Designing a minibinder against a Leptospiraceae STAS domain

A serine at the start of a helix gives this site a distinctive polar foothold beside a largely nonpolar surface. The target is a STAS domain-containing protein from a Leptospiraceae bacterium, and the binder is a helical protein of 94 residues. All structures and binding effects described here were inferred by computation, and none was measured.

Target sequence: MGEDFKLSIEYEKDGTIPVIYLEGEITSEADEDISSAYSSIPSELKKKVVIEFSKTMYINSAGIATLIGLITKASEAQGKIEFSGLNSHFKKVMDIVGLADFVVIHDSLEQALEN

Starting binder: SEDYKEIIKRAIEAMAATIKIVIEALEKDEGFKEEVRELRKILDELIKIAENPDLEEFRRIMERYDEVLERILRVLEEEEEEEEEEEERRRRHQ

Structure prediction before any mutation:
Amino acid sequence: MGEDFKLSIEYEKDGTIPVIYLEGEITSEADEDISSAYSSIPSELKKKVVIEFSKTMYINSAGIATLIGLITKASEAQGKIEFSGLNSHFKKVMDIVGLADFVVIHDSLEQALEN
Amino acid sequence: SEDYKEIIKRAIEAMAATIKIVIEALEKDEGFKEEVRELRKILDELIKIAENPDLEEFRRIMERYDEVLERILRVLEEEEEEEEEEEERRRRHQ
Repeated sequence: MGEDFKLSIEYEKDGTIPVIYLEGEITSEADEDISSAYSSIPSELKKKVVIEFSKTMYINSAGIATLIGLITKASEAQGKIEFSGLNSHFKKVMDIVGLADFVVIHDSLEQALEN
Repeated sequence: SEDYKEIIKRAIEAMAATIKIVIEALEKDEGFKEEVRELRKILDELIKIAENPDLEEFRRIMERYDEVLERILRVLEEEEEEEEEEEERRRRHQ
């Protein structure tokens, strides 16, 4: 049985880098929460937004489609999405579905924040 | 807009390739005959929308795939549990 989906947003690096933390299961049910969190970010901070997966337990195929929706929304806002905290399994999934060509994937949040 | 459709198209193609692999893994198993049939329909739909990608249609198709995949995984988990129980029972008969 999977964990319930939870989302939080923190402004790291002295308030300059928004980080959206995704916990639990990422399915199509997460779409509204993810879209709302992204829209809440001041536009001047959208040039780098990190999605943090360290507490993500599961991503299904509809969840992949939901993440693509976020990436396209960011592209329309001339922003940039980066990923951190993916385990090796999810990192391979991102490679297979082609998302690795559209987002920077960091090995850790620390690396994402150093840029 | 055009960048957005390219992202979706590549994801559709990658998922289609993944589903082909799942079908090949299961098509010889009569216990998954219905699931294989459902997967082939899903694959056909993905191939169709790749010509004019649409995010919401892609998402809906993936929801159906996820439902079929969950049924497959549940059956496989139950089969593993039954095998473990039979092995444990045989050990107690020694």

In the starting model, the binder's first helix lay against target Ile68, Thr72, Val97, Asp101 and Phe102. Its third helix met target Ser28, Asp31, Ala65 and the stretch around that serine, Ser61. Each mutant was made from the best design so far and compared with it.

1. The first mutant combined Leu55 to Ile with Arg59 to Lys, both in the third helix. Leu55 had only grazed target Ala65, Ile68 and Gly69, while Arg59 touched Ser28 and Ala65 and formed a salt bridge with Asp31. Predicted affinity rose, and both substitutions were carried forward. Ile55 settled against Ile68 and Gly69, and Lys59 kept the bridge. The binder's Ile8, Ala11 and Met62 also gained contacts with target Thr72, Ile68 and Ala65, respectively. Closer seating of the helices may explain the gain, though neither substitution can be credited alone.

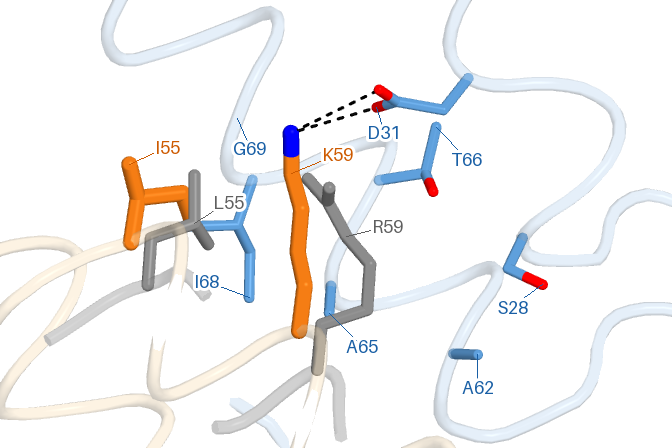
Leu55 to Ile and Arg59 to Lys near target Asp31, Ala65, Ile68 and Gly69, with old side chains gray, new ones orange and target residues blue. Dashes in these pictures mark polar contacts in a single prediction; the text goes by what most predictions agree on, which may be fewer bonds.

2. Ala11 to Gly removed a first-helix methyl group that rested on target Ile68. The ranking was essentially unchanged, and alanine stayed. Glycine only brushed Ile68 and Val97, suggesting that the methyl contact contributed little.

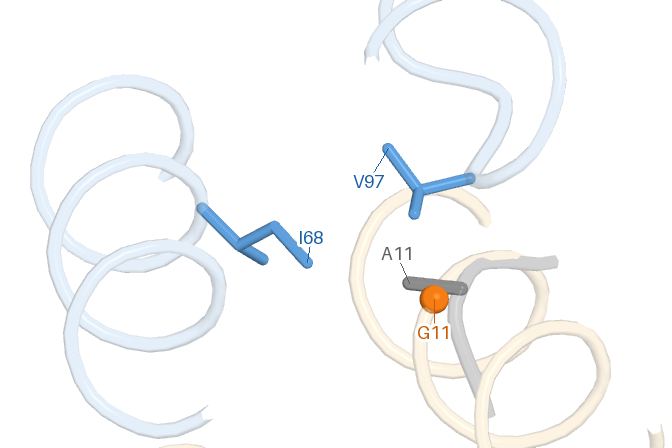
Ala11 to Gly beside target Ile68 and Val97.

3. Glu6 to Asn neutralized a first-helix residue with no persistent target contact. The calculation favored neither version, so glutamate remained. Asparagine did not engage the target either, which probably explains the indifference.

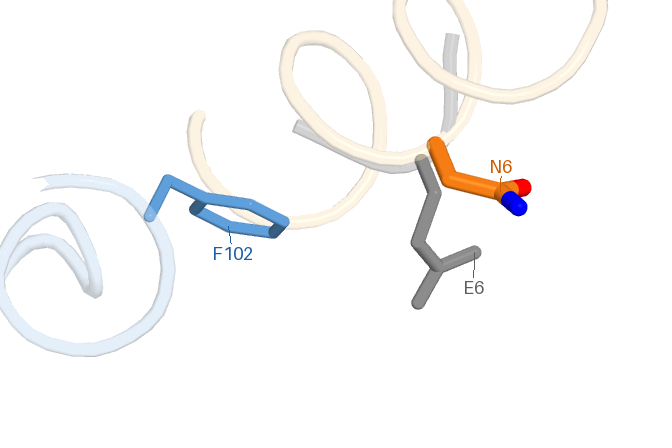
Glu6 to Asn, shown with target Phe102.

4. Met15 to Leu altered a first-helix side chain that lightly touched target Ser61 and Val97. This mutant was expected to be a weaker binder and was dropped. Leucine retained only a faint contact with Val97, and binder Ala11 lost its hold on Ile68. The shorter, branched side chain may have reached across the interface less well.

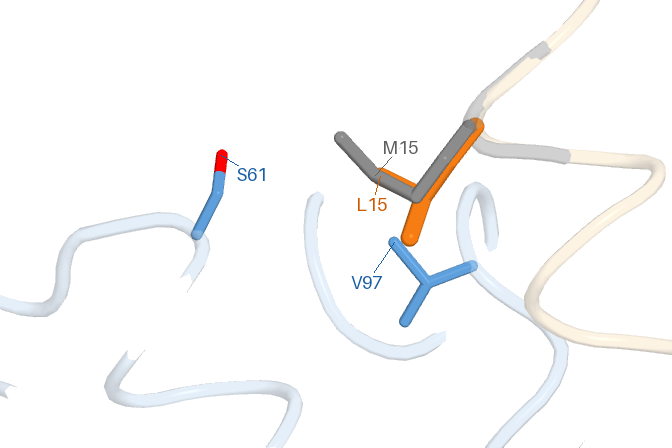
Met15 to Leu near target Ser61 and Val97.

5. Ile55 to Thr and Phe58 to Tyr introduced hydroxyl groups into the third helix. Ile55 had lain against target Ile68 and Gly69, and Phe58 against Ala65 and Ile68. Predicted affinity fell sharply, and the pair was discarded. The mutant could not be placed reliably on the target, so its contacts were unknown. Burying hydroxyls without hydrogen-bond partners is costly, which could have counted against either substitution.

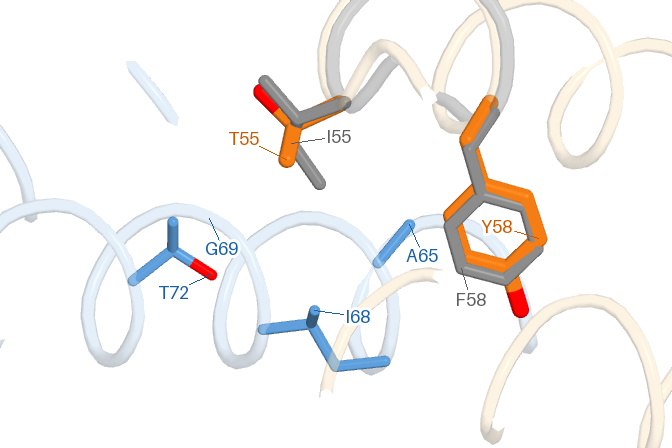
Ile55 to Thr and Phe58 to Tyr, with target Ala65, Ile68, Gly69 and Thr72.

6. Phe58 to His changed only the ring that covered target Ala65 and Ile68. The mutant ranked far lower, and phenylalanine stayed. Again, no trustworthy arrangement of the complex emerged. Histidine is smaller and more polar, so this single substitution suggested that the patch needed a hydrophobic partner, consistent with the preceding tyrosine mutant.

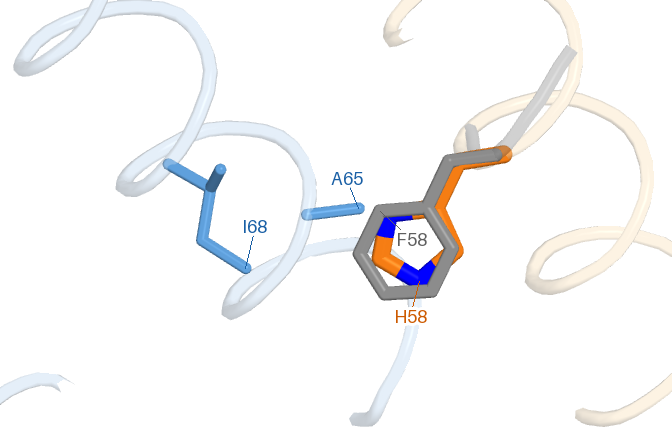
Phe58 to His beside target Ala65 and Ile68.

7. Met15 to Phe was paired with Tyr65 to Leu in the third helix. Methionine had skimmed target Ser61 and Val97, while tyrosine leaned on Ser61. The pair was predicted to stabilize the complex and entered the best design so far. Phe15 fitted against Ser61, Ile64 and Val97, whereas Leu65 only grazed Ser61. The first helix's contacts also shifted: Ile7 gained Ile68, Ala14 traded Val97 for Ile96, and Ile8 and Ala11 loosened from Thr72 and Ile68. The ring plausibly filled space that methionine left open, although its effect was not isolated.

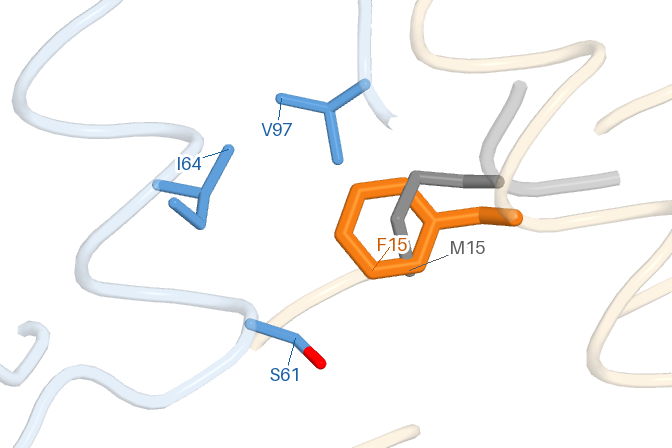
Met15 to Phe among target Ser61, Ile64 and Val97.

8. Phe15 to Tyr came with Lys59 to Gln. The phenylalanine had contacted target Ser61, Ile64 and Val97, and the lysine had bridged to Asp31 and touched Ala65. The calculation strongly disfavored this mutant, which was set aside. Tyr15 lost Ile64, and Gln59 kept Ala65 but offered Asp31 a neutral hydrogen bond in place of the salt bridge. Poorer nonpolar contact and lost charge attraction may both have contributed.

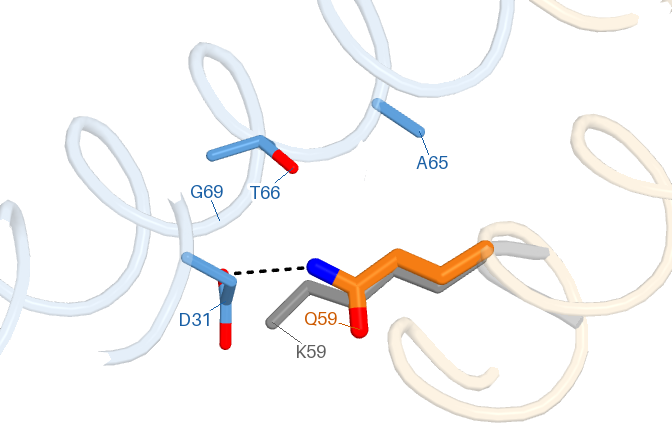
Lys59 to Gln near target Asp31 and Ala65.

9. Ala11 to Tyr was combined with Asp66 to Leu. Ala11 had sat just within reach of target Ile68 and Val97. Asp66, in the third helix, had hydrogen-bonded to Asn60, Ser61 and the backbone of Ser61 and Ala62. A much weaker binder was predicted, and neither substitution was kept. The model gave no dependable binding geometry. Aspartate suits the free backbone NH groups at the start of a helix, which leucine's side chain cannot satisfy, but the bulky tyrosine may also have crowded the interface.

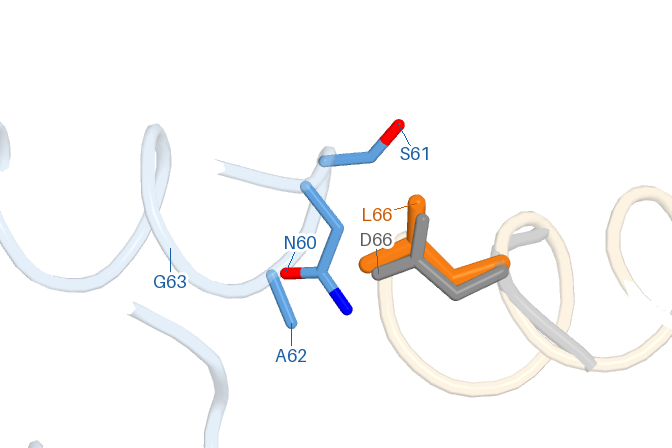
Asp66 to Leu, laid onto the earlier design's pose, with target Asn60, Ser61 and Ala62.

10. Ala14 to Val enlarged a first-helix residue touching target Ile96, while Ile55 to Leu restored the original residue opposite Ile68 and Gly69. The mutant ranked lower and was not retained. Val14 reached both Ile96 and Val97, but Leu55 kept only Gly69. Losing Ile68 fitted the idea that isoleucine's shape suited this spot, though valine, which is less comfortable in helices than alanine, could share the responsibility.

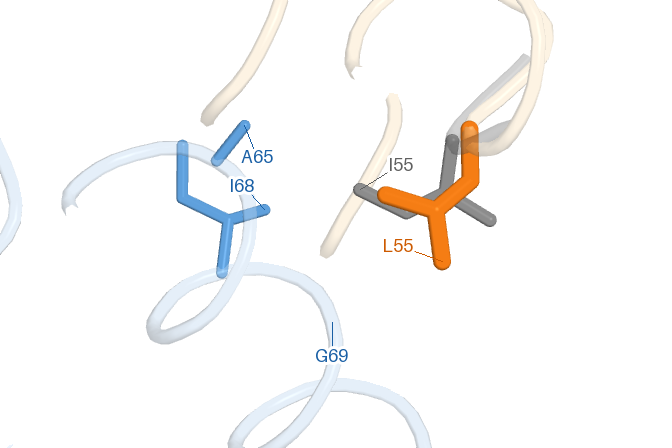
Ile55 to Leu opposite target Ala65, Ile68 and Gly69.

11. Asp3 to Leu replaced a residue near the binder's amino terminus that grazed target Phe102. Predicted affinity held about level, so aspartate remained. Leu3 rested on Phe102, and binder Phe58 made steadier contact with Ile68. Why these added contacts brought no benefit was unclear.

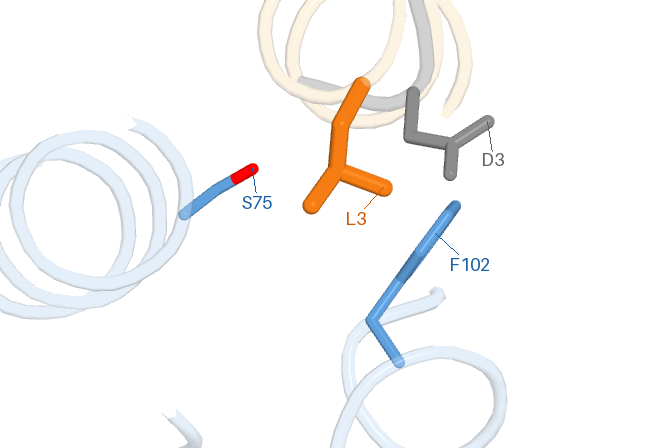
Asp3 to Leu near target Ser75 and Phe102.

12. Glu78 to Ala trimmed a third-helix residue that had no lasting contact with the target. The two designs ranked alike, and the substitution was left behind. Alanine also lay outside the interface, where the lost charge apparently mattered little.

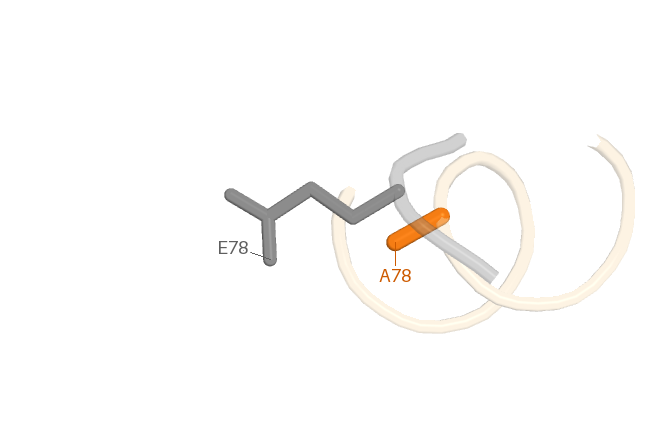
Glu78 to Ala, with no target residue close enough to draw.

13. Tyr4 to Phe and Phe15 to Tyr moved a hydroxyl from one first-helix ring to another. Tyr4 had touched target Thr72, and Phe15 had met Ser61, Ile64 and Val97. The exchange was predicted to destabilize the complex and was dropped. Phe4 preserved the Thr72 contact, but Tyr15 again lost Ile64. That repeated loss pointed to a poor fit for the hydroxyl at position 15, though tyrosine was never tested there alone.

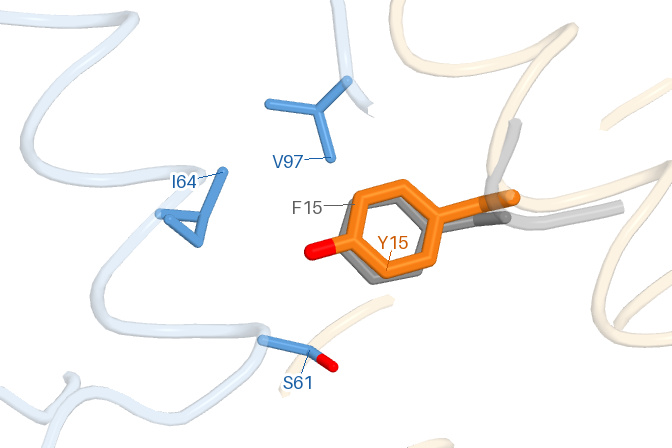
Phe15 to Tyr beside target Ser61, Ile64 and Val97.

14. Gly31 to Ala added a methyl group to a binder loop that did not engage the target. The ranking scarcely moved, and glycine stayed. Alanine made no steady contact either, and the loop seemed to tolerate it.

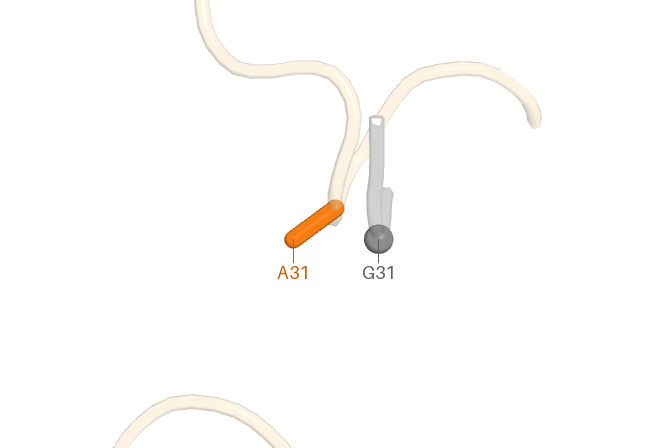
Gly31 to Ala, with no target residue near enough to show.

15. Arg10 to Tyr, in the first helix, accompanied Met62 to Leu, in the third. Arg10 had formed a salt bridge with target Asp101, while Met62 lay across Ser61 and Ala65. Predicted affinity dropped steeply, and both original residues were kept. Tyr10 touched Gly98 with no charge to offer Asp101, Leu62 lost Ala65, and binder Ala14 slipped off Ile96. The penalty may therefore have come from both helices.

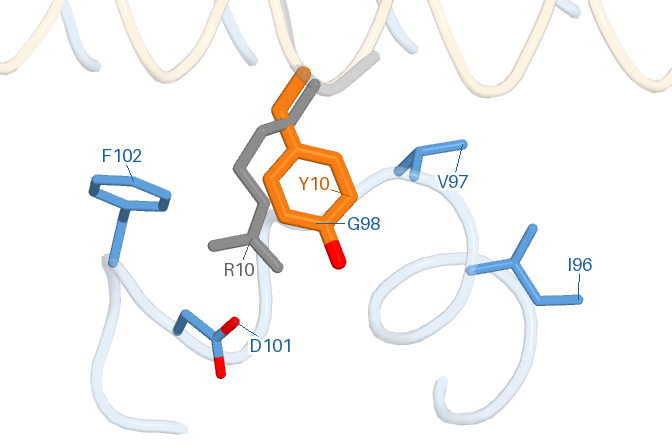
Arg10 to Tyr near target Gly98, Asp101 and Phe102.

16. Tyr4 to Ala removed the ring that leaned on target Thr72. This mutant was expected to be a stronger binder and became the best design so far. Ala4 still touched Thr72, now joined by binder Ile7 and Ile8. Ile7 gave up Ile68, and Ala14 returned from Ile96 to Val97. The small side chain probably let the first helix settle closer to Thr72, and here the gain belonged to a single substitution.

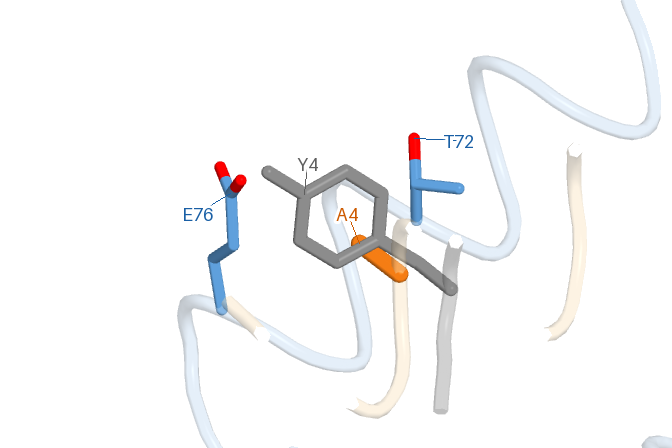
Tyr4 to Ala beside target Thr72 and Glu76.

17. Arg10 to Glu and Ala11 to Glu placed neighboring acids in the first helix. Arg10 had paired with target Asp101 and touched Phe102, while Ala11 brushed Ile68 and Val97. The calculation disfavored the mutant, and it went no further. Glu10 kept Phe102 but brought a like charge close to Asp101. Glu11 pressed against Ile68, Gly98 and Phe102, and binder Phe15 lost Ser61. Repulsion and a carboxylate in nonpolar surroundings likely outweighed the added contacts.

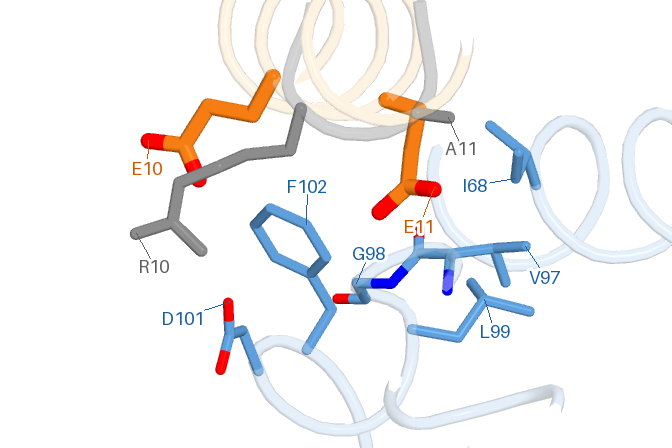
Arg10 to Glu and Ala11 to Glu, with target Ile68, Gly98, Asp101 and Phe102.

18. Arg10 to His was joined by Leu65 to Trp. Arginine had engaged target Asp101 and Phe102, whereas leucine only skimmed Ser61. The mutant ranked much lower and was discarded. His10 retained Phe102 without the salt bridge, and Trp65 hydrogen-bonded to Ser61. Histidine, shorter and mostly uncharged, probably could not stand in for arginine, though tryptophan's bulk may also have been costly.

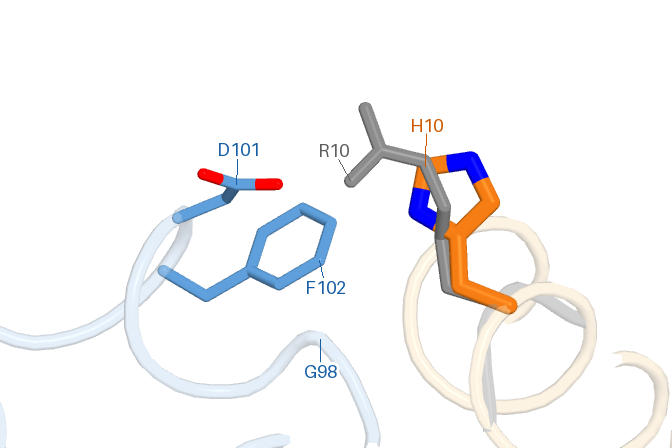
Arg10 to His near target Gly98, Asp101 and Phe102.

The best design overall was mutant 16, carrying Tyr4 to Ala, Met15 to Phe, Leu55 to Ile, Arg59 to Lys and Tyr65 to Leu. It ranked far above the starting design, and its interface was predicted with confidence.

Final binder: SEDAKEIIKRAIEAFAATIKIVIEALEKDEGFKEEVRELRKILDELIKIAENPDIEEFKRIMERLDEVLERILRVLEEEEEEEEEEEERRRRHQ

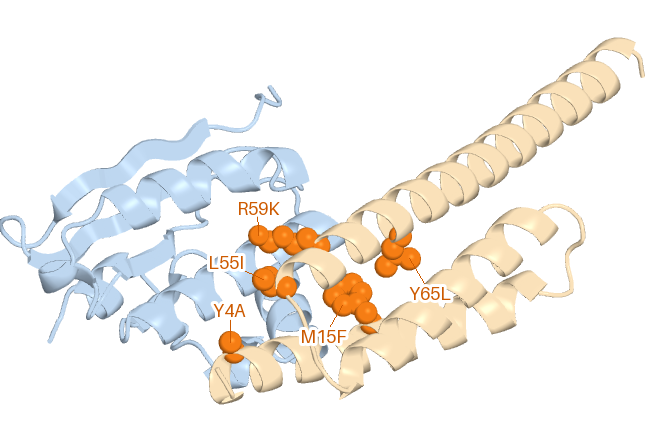
The final complex, with the target pale blue, the binder pale orange and side chains that differ from the start as orange spheres.

The predictions favored a hydrophobic center: binder Phe58 over target Ala65 and Ile68, Ile55 against Ile68 and Gly69, Met62 across Ser61 and Ala65, and Phe15 reaching Ile64 and Val97. They also favored a small residue at binder position 4, with Ile7 and Ile8 joining it around target Thr72.

Around that center, the favored design matched the target's polar groups. Binder Arg10 and Lys59 supplied positive charges to target Asp101 and Asp31, Glu63 hydrogen-bonded to Ser28, and Asp66 capped the helix beginning at Ser61. Every mutant that removed a salt bridge or the cap ranked lower, although each carried a second substitution.

The predictions argued most clearly against histidine at binder position 58 and leucine at 15. With less certainty, they discouraged hydroxyl groups at 15, 55 and 58, a large or acidic residue at 11, and a negative charge facing target Asp101.